Researcher: The target is the bacterial exodeoxyribonuclease 7 small subunit: MKKNPVDIESMTYEQAYAELEQVVAALEGDQSALEESLALFERGQALARRCALLLDQAELRVRQLRVELGTLETGEED

The starting nanobody, numbered sequentially along its chain, is: QVQLQESGGGLVQAGESLRLSCAASGGTSSVLTMGWFRQAPGKEREFVASITVIFGVTYAMDFVKGRFTISRDNSKNTLYLQMNSLKPEDTAVYYCAAKNTFSPRPSTEESLYWGQGTQVTVSS

Predicted structure:
């Protein structure tokens, strides 16, 4: 058994982005049956959501680091 | 070439709402990401929110979450930004942006198509 796709929830941003580009290319190829096109669309949505989630998590981590550095330096302008 | 035209800016009081529109034309079938940026006086242009054109997935910065909602009308090729609970610090020129590739958090260093901007001023 060797054909299981990588689970989206385990993908890195780069992995999800790369597969999303492949999904977009397949949708633009205009050769799929309706059911195949719906499956590609659904997977593309899930991949896009994965990318957005990972960006959200990265932004939170950056904000937490800035607070820790700001606390040490005490230079808050607000 | 993709052309973007913003509208809906103006002067409002703190706590009020505005809805910005961005009409897209020319070459729009290749656009995969649309979004809003803003530039306050004396500051760099900053990303606000984006939407994937095909999938409808949105991403927004924390400083506007819960207050601003990005959406798109596919039939009109029009992007919207609903801005609620406006604060004086939201005062800026708001720019519509588009990109032919997927880019959920685009930066000003990328090759983006830009509108001319619409001024939003929030008085205290």
């Amino acid at each position: 058994m060797k054909k299981n796709p990588v689970d989206i929830e385990s993908m890195t941003y780069e992995q999800a982005y790369a597969e999303l580009e492949q999904v977009v290319a397949a949708l633009e190829g205009d050769q799929s049956a309706l059911e195949e096109s719906l499956a590609l669309f659904e997977r593309g949505q899930a991949l896009a959501r994965r990318c957005a989630l990972l960006l959200d998590q990265a932004e939170l981590r950056v904000r937490q680091l800035r607070v820790e550095l700001g606390t040490l330096e005490t230079g808050e302008e607000d | 070439q993709v052309q973007l035209q913003e509208s809906g800016g103006g002067l409002v009081q703190a706590g009020e709402s505005l809805r910005l529109s961005c009409a897209a034309s020319g070459g729009t079938s290749s656009v995969l990401t649309m979004g809003w940026f803003r530039q306050a006086p004396g500051k760099e242009r900053e990303f606000v929110a984006s939407i994937t054109v095909i999938f409808g997935v949105t991403y927004a910065m924390d400083f506007v979450k819960g207050r601003f909602t990005i959406s798109r009308d596919n039939s009109k090729n029009t992007l919207y930004l609903q801005m609620n609970s406006l604060k004086p610090e939201d005062t800026a020129v708001y720019y519509c942006a588009a990109k032919n590739t997927f880019s959920p958090r685009p930066s000003t260093e990328e090759s983006l198509y830009w509108g001319q901007g619409t001024q939003v001023t929030v008085s205290s």

Modeller: All structures and binding outcomes here are computed predictions, not measurements.

Researcher: The first round makes S103G/P104L in the binder's CDR3. What happens?

Modeller: This is expected to be a stronger binder, and both mutations are kept. P104 lies against target Y13 and L55, whereas leucine reaches C51, A52 and L55, and binder F102 gives up C51. G103 brushes target Y17, where serine had no steady contact. Leucine may fit this nonpolar stretch of helix better, or glycine may let the loop settle differently.

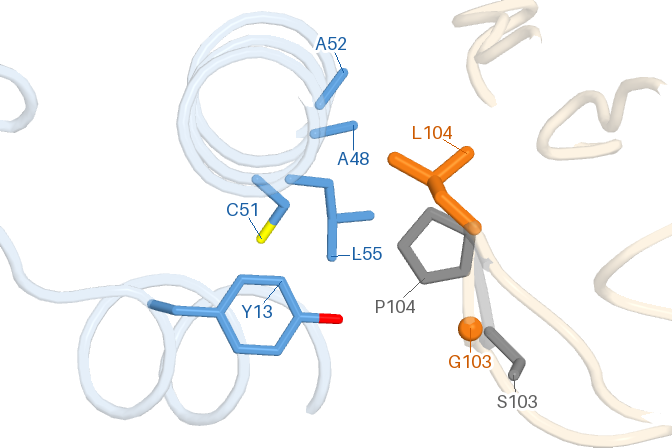
P104L/S103G is shown near target Y13, C51, A52 and L55, with old side chains gray, new ones orange and target residues blue. These views use one predicted model apiece and draw its polar contacts as dashes; some don't hold up in repeat predictions, and the text doesn't count them.

Researcher: What about L32M/I54T, in CDR1 and CDR2?

Modeller: That is a predicted loss against the best design so far, so it is dropped. Binder L32 rests on target V24, while methionine only grazes E28. Binder I54 covers target V24 and F41, and threonine retains just F41. Both positions leave V24, so reduced hydrophobic packing is a plausible cause.

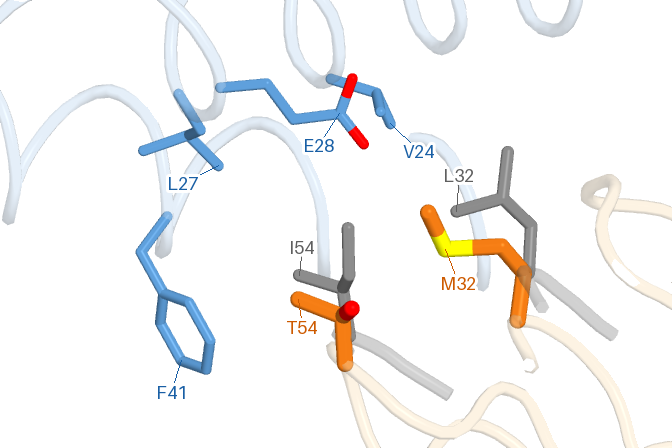
I54T/L32M is shown with target V24, L27, E28 and F41.

Researcher: How does V57K/Y59I, both in CDR2, fare?

Modeller: It is expected to be a much weaker binder. V57 ordinarily sits against target A48 and R49, and Y59 against target L55 and D56. The variant has no reliable pose, so its contacts are unknown. A lysine near the target's arginine could be repelled, and isoleucine lacks tyrosine's reach.

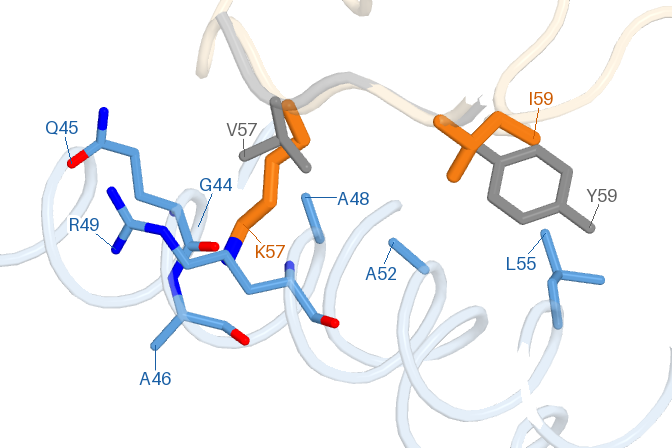
V57K/Y59I is laid onto the earlier design's pose, beside target A48, R49, A52 and L55.

Researcher: And I54S/L104F?

Modeller: A large predicted loss, and the binder can no longer be placed with confidence. Serine removes the hydrophobic side chain that met target V24 and F41. Phenylalanine puts a rigid ring where leucine fitted against target C51, A52 and L55. Too little bulk at one site or too much at the other could be responsible.

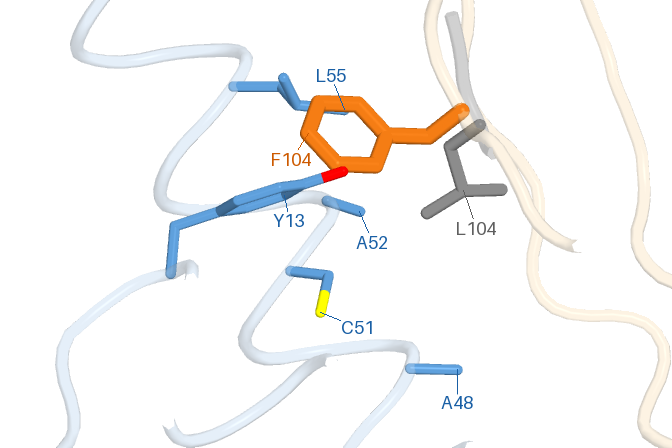
L104F is overlaid on the earlier pose, with target Y13, C51, A52 and L55.

Researcher: What comes of F55L/R105H?

Modeller: The variant is expected to bind much more weakly. Binder F55, in CDR2, nestles among target L20, V24, L27, F41, G44 and Q45, with a backbone hydrogen bond to Q45. Binder R105, in CDR3, leans on target L55. Both replacements are shorter and may lose packing, but no dependable pose emerges to show which matters.

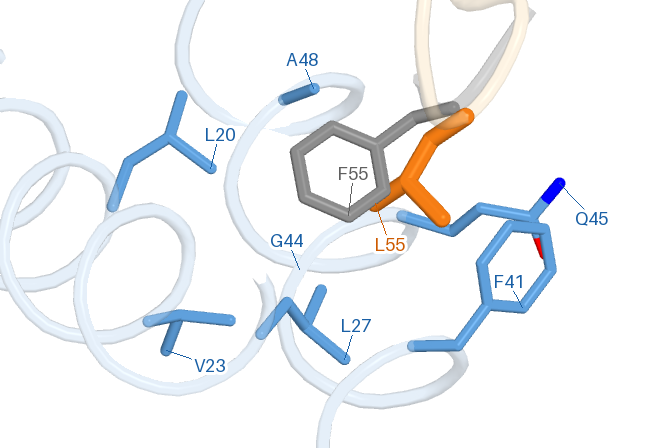
F55L is superimposed on the earlier pose, among target L20, L27, F41, G44 and Q45.

Researcher: How about V57L/R105K?

Modeller: This also brings a large predicted loss, with an uncertain pose. Binder position 57, which met target A48 and R49, stays hydrophobic, and position 105, which met target L55, stays positive. Since the chemical classes are preserved, side-chain shape probably matters at one or both sites.

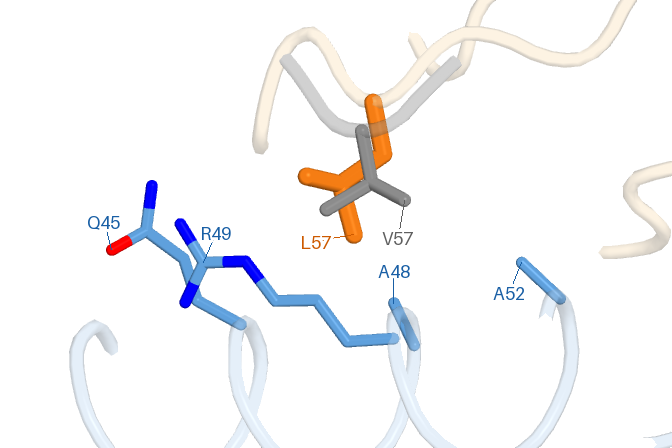
V57L appears with target Q45, A48, R49 and A52.

Researcher: What does Y59K/L104W do?

Modeller: It gives what is expected to be a far weaker binder, without a trustworthy pose. The tyrosine ring against target L55 and D56 is gone, and tryptophan may crowd leucine's place by target C51 and A52. Lysine could in principle pair with target D56, but nothing here suggests that compensates.

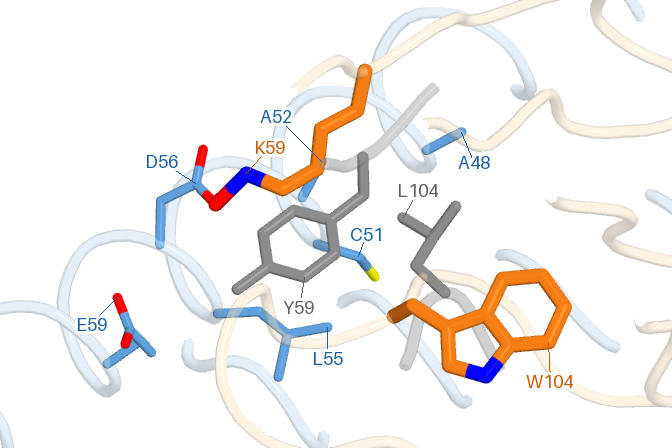
L104W/Y59K is drawn with target C51, A52, L55, D56 and E59.

Researcher: And V57Q/Y59I?

Modeller: Again the predicted loss is large, and the new contacts are unresolved. Glutamine brings no positive charge toward target R49, so repulsion alone is unlikely to explain the earlier V57K/Y59I result. Both variants give up the binder's compact valine and its tyrosine, and either could matter.

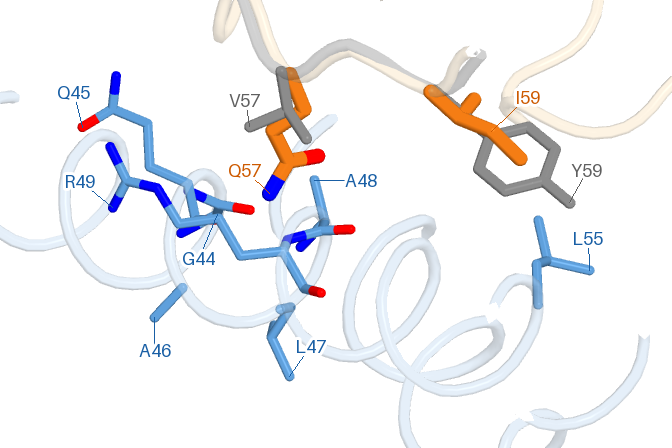
V57Q/Y59I is laid onto the earlier pose, near target Q45, A48, R49 and L55.

Researcher: What happens with T52L/F102L, in CDR2 and CDR3?

Modeller: That is a predicted gain, and both mutations join the best design so far. Binder T52 had no steady contact, while leucine lightly touches target L20 and A48. Binder L102 preserves phenylalanine's backbone hydrogen bond to target Y17 and its packing with Y17, L20 and V24, and adds E21. The two leucines may fit this largely nonpolar surface more closely, though their contributions cannot be separated.

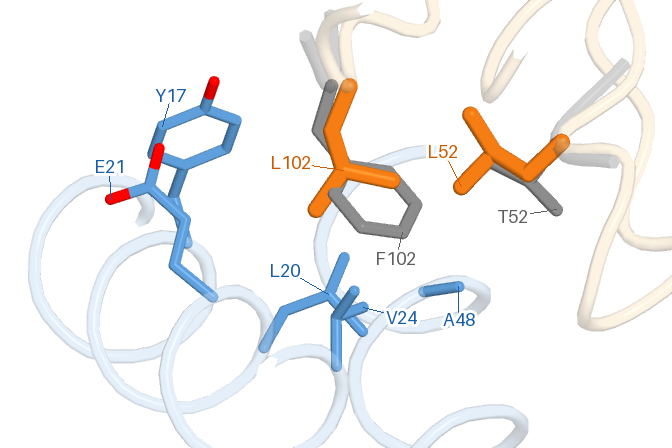
F102L/T52L is shown with target Y17, L20, E21, V24 and A48.

Researcher: From that design, what does I54W/F55Y give?

Modeller: It is expected to be a much weaker binder, with no settled pose. Beforehand, binder I54 only skims target V24, L27, E28 and F41, while F55 fills its mostly hydrophobic pocket, now including target V23. Tyrosine might bury a hydroxyl without a partner, and tryptophan might be too large next door.

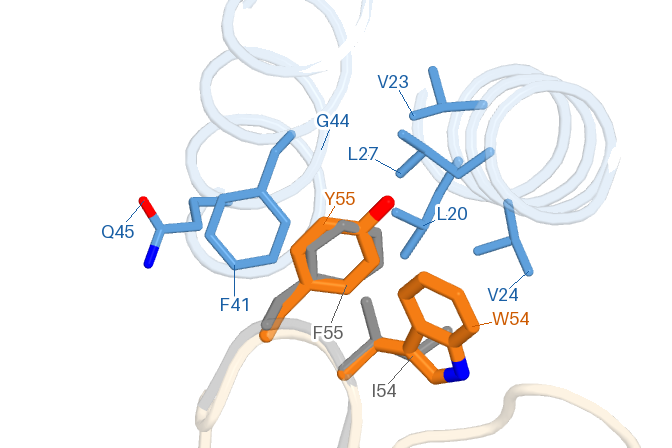
F55Y/I54W appears among target L20, V23, V24, L27, F41 and Q45.

Researcher: What about V57N/L104F?

Modeller: A large predicted loss follows, and the binder's placement is unreliable. Asparagine makes the side chain facing target A48 and R49 polar, and phenylalanine enlarges the one facing target C51, A52 and L55. Each aromatic tried at binder position 104 accompanies a large loss, which suggests limited room, although each comes with another mutation.

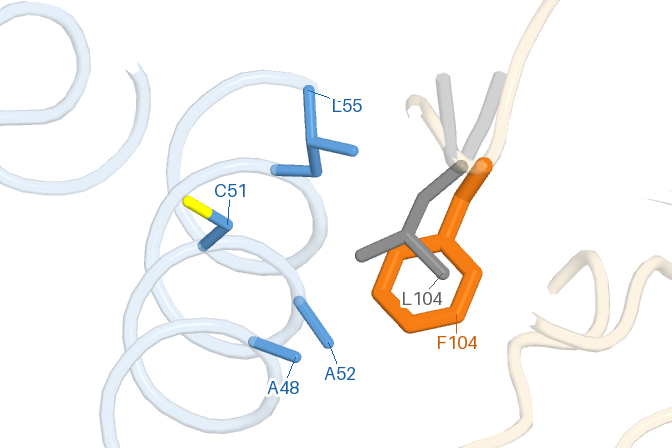
L104F is overlaid on the earlier pose, beside target A48, C51, A52 and L55.

Researcher: How does F55I/Y59N turn out?

Modeller: This variant is expected to bind far more weakly. Of F55's whole pocket, isoleucine keeps only target G44. Binder Y59 lay along target A52, L55 and D56 and hydrogen-bonded to E59, but asparagine scarcely reaches A52. The pose shifts, with binder V57 leaving target R49 and binder L104 leaving target A52. Shrinking both aromatics seems to unseat their neighbours too.

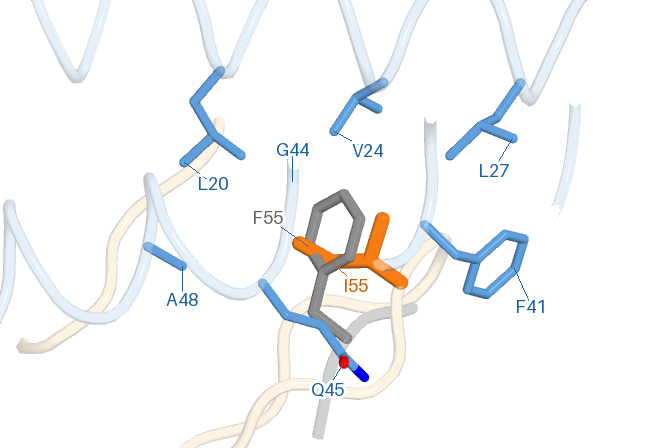
F55I is drawn with target L20, V24, L27, F41, G44 and Q45.

Researcher: And T58L/R105V?

Modeller: It is a predicted loss. Binder position 58, in CDR2, just grazes target A52 with either side chain. R105 forms a salt bridge with target E59 in the best design so far, whereas valine merely brushes target L55. Binder Y59 also loses target A52. The missing charge pair may contribute, even though binder D62, in the framework, picks up contact with E59.

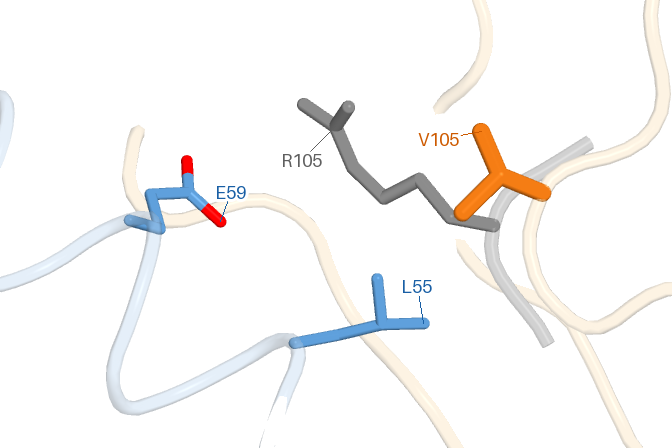
R105V is shown beside target L55 and E59.

Researcher: What is the result of L52I/F55L?

Modeller: Predicted binding is about unchanged, so the pair is not adopted. Binder I52 touches target L20 and A48 as lightly as leucine did. The binder's new L55 keeps target F41, G44, Q45 and the backbone hydrogen bond but loses L20, V23, V24 and L27, while binder I54 settles onto L27, perhaps compensating. The ring is therefore dispensable in this setting, and the earlier F55L/R105H loss cannot simply be assigned to F55L.

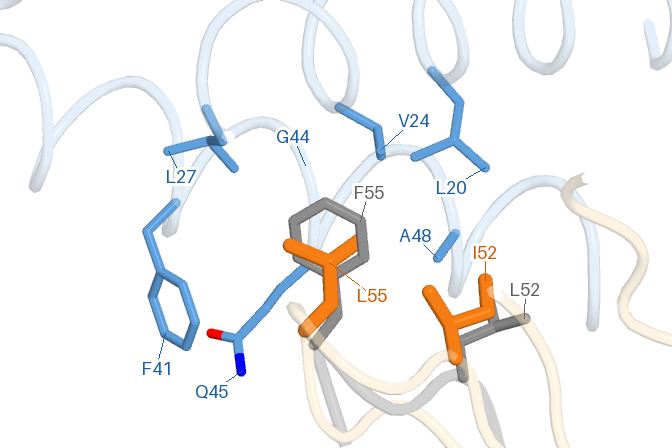
F55L/L52I appears with target L20, L27, F41, G44, Q45 and A48.

Researcher: What about Y59D/L102F?

Modeller: That is expected to be a much weaker binder. Aspartate gives up tyrosine's packing and its hydrogen bond to target E59, and sets a negative charge near target D56. Binder F102 loses target E21 but retains Y17, L20 and V24. Phenylalanine was accommodated there in earlier designs, so I suspect the aspartate more.

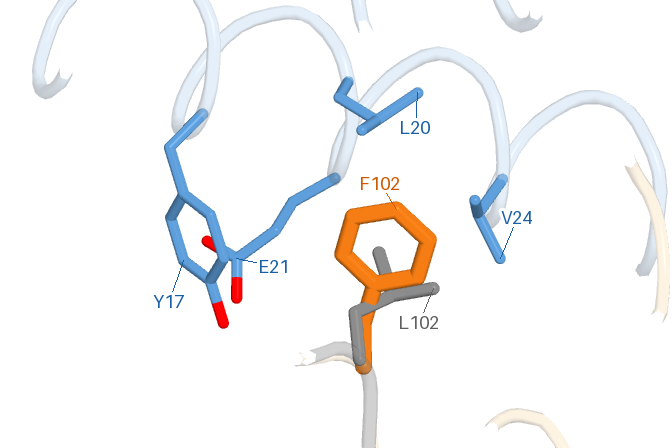
L102F is drawn with target Y17, L20, E21 and V24.

Researcher: And Y59D/R105L?

Modeller: The predicted loss is large, and no pose is credible. The binder gives up both the tyrosine and the arginine that engaged target E59. Adding a negative charge while removing a positive one probably suits the target's acidic D56 and E59 poorly.

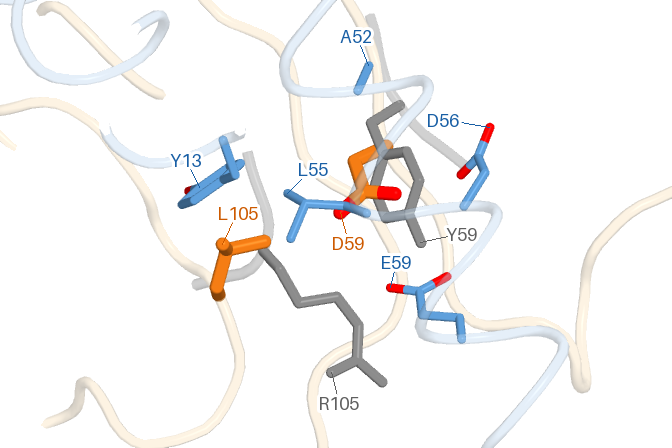
Y59D/R105L is shown near target A52, L55, D56 and E59.

Researcher: What does Y59R/L102R do?

Modeller: It too is expected to be a far weaker binder, with contacts that cannot be assigned. Arginine at binder position 59 might complement the nearby acids, but it sacrifices the ring. At position 102 it could reach target E21, yet would bring charge against target L20 and V24. Lost nonpolar packing may outweigh any attraction.

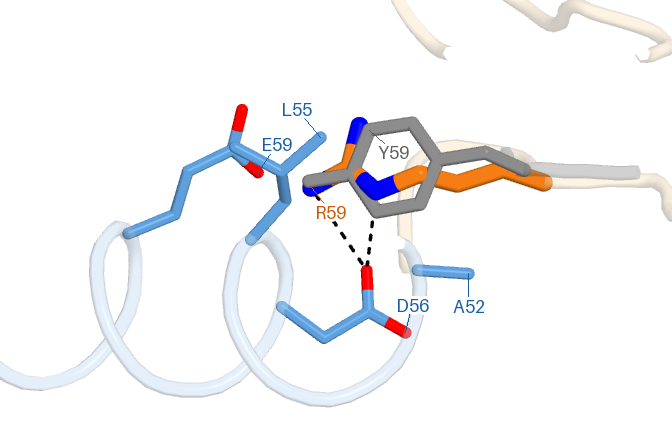
Y59R appears beside target A52, L55, D56 and E59.

Researcher: How does L32R/K99G, in CDR1 and CDR3, fare?

Modeller: It is expected to be a stronger binder and becomes the best design so far. Binder position 32 trades packing against target V24 for a salt bridge with E28. Position 99 has no steady contact before or after, though glycine could alter the loop. Binder D62 gains a backbone hydrogen bond to target E59 and is no longer close to the like-charged D56. Binder R105 regains target L55, while binder L104 loses C51 and L55. The new salt bridge is an appealing explanation, but this round does not isolate it.

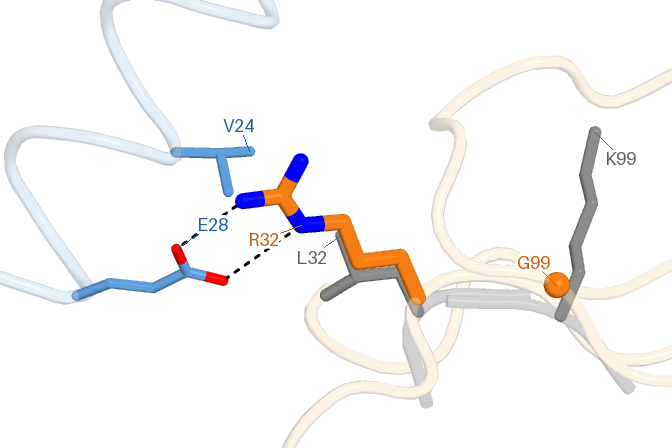
L32R/K99G is shown with target V24 and E28.

Researcher: What happens with I54L/T101S?

Modeller: There is no clear predicted gain or loss, and neither mutation is kept. Binder position 54 moves from target L27 to F41. In CDR3, S101 hydrogen-bonds to target Y17, which threonine only grazed. The added bond brings no evident net benefit, perhaps because it replaces bonds to water.

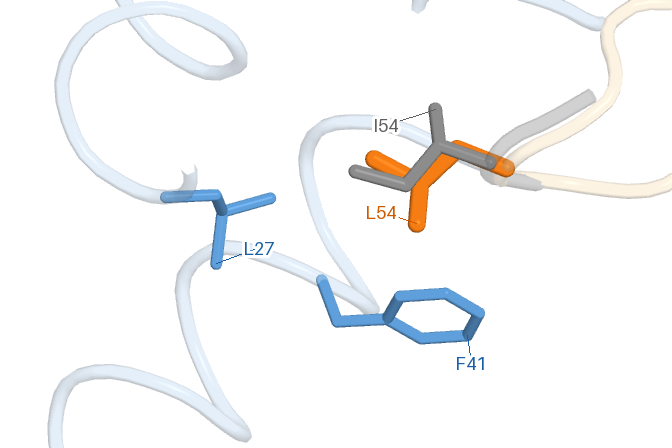
I54L is drawn with target L27 and F41.

Researcher: Which design is best overall?

Modeller: It carries L32R/T52L/K99G/F102L/S103G/P104L, has a confidently predicted interface, and is expected to be a much stronger binder than the start. Its sequence is: QVQLQESGGGLVQAGESLRLSCAASGGTSSVRTMGWFRQAPGKEREFVASILVIFGVTYAMDFVKGRFTISRDNSKNTLYLQMNSLKPEDTAVYYCAAGNTLGLRPSTEESLYWGQGTQVTVSS

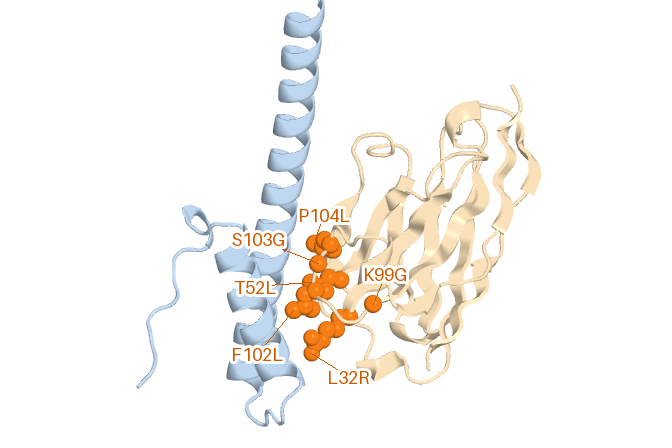
The whole final complex is shown with the target pale blue, the binder pale orange and side chains that differ from the start as orange spheres.

Researcher: What does this target want from a binder?

Modeller: The predictions favor closely fitted hydrophobic side chains along its helices. In CDR2, F55 occupies the pocket formed by target L20, V24, L27, F41, G44 and Q45, although leucine is tolerated there alongside L52I. Compact V57 suits target A48 and R49, and Y59 offers a ring to target A52, L55 and D56 plus a hydrogen bond to E59. Every variant replacing V57 or Y59 is a large predicted loss. Medium aliphatic residues are favored at binder positions 52 and 54, as are leucines at 102 and 104, facing target Y17 and A52 respectively, with glycine between them.

Around that core, the predictions favor complementary charges: binder R32, D62 and K65 pair with target E28, R63 and D56 respectively. Binder R105 is also worth keeping, since even lysine there accompanies a predicted loss. The choices to avoid in the binder are aspartate at 59, aromatics at 104, larger or polar residues at 57, small polar residues or tryptophan at 54, isoleucine or tyrosine at 55, and arginine at 102. Because the mutations all come in pairs, each preference at a single position remains an inference.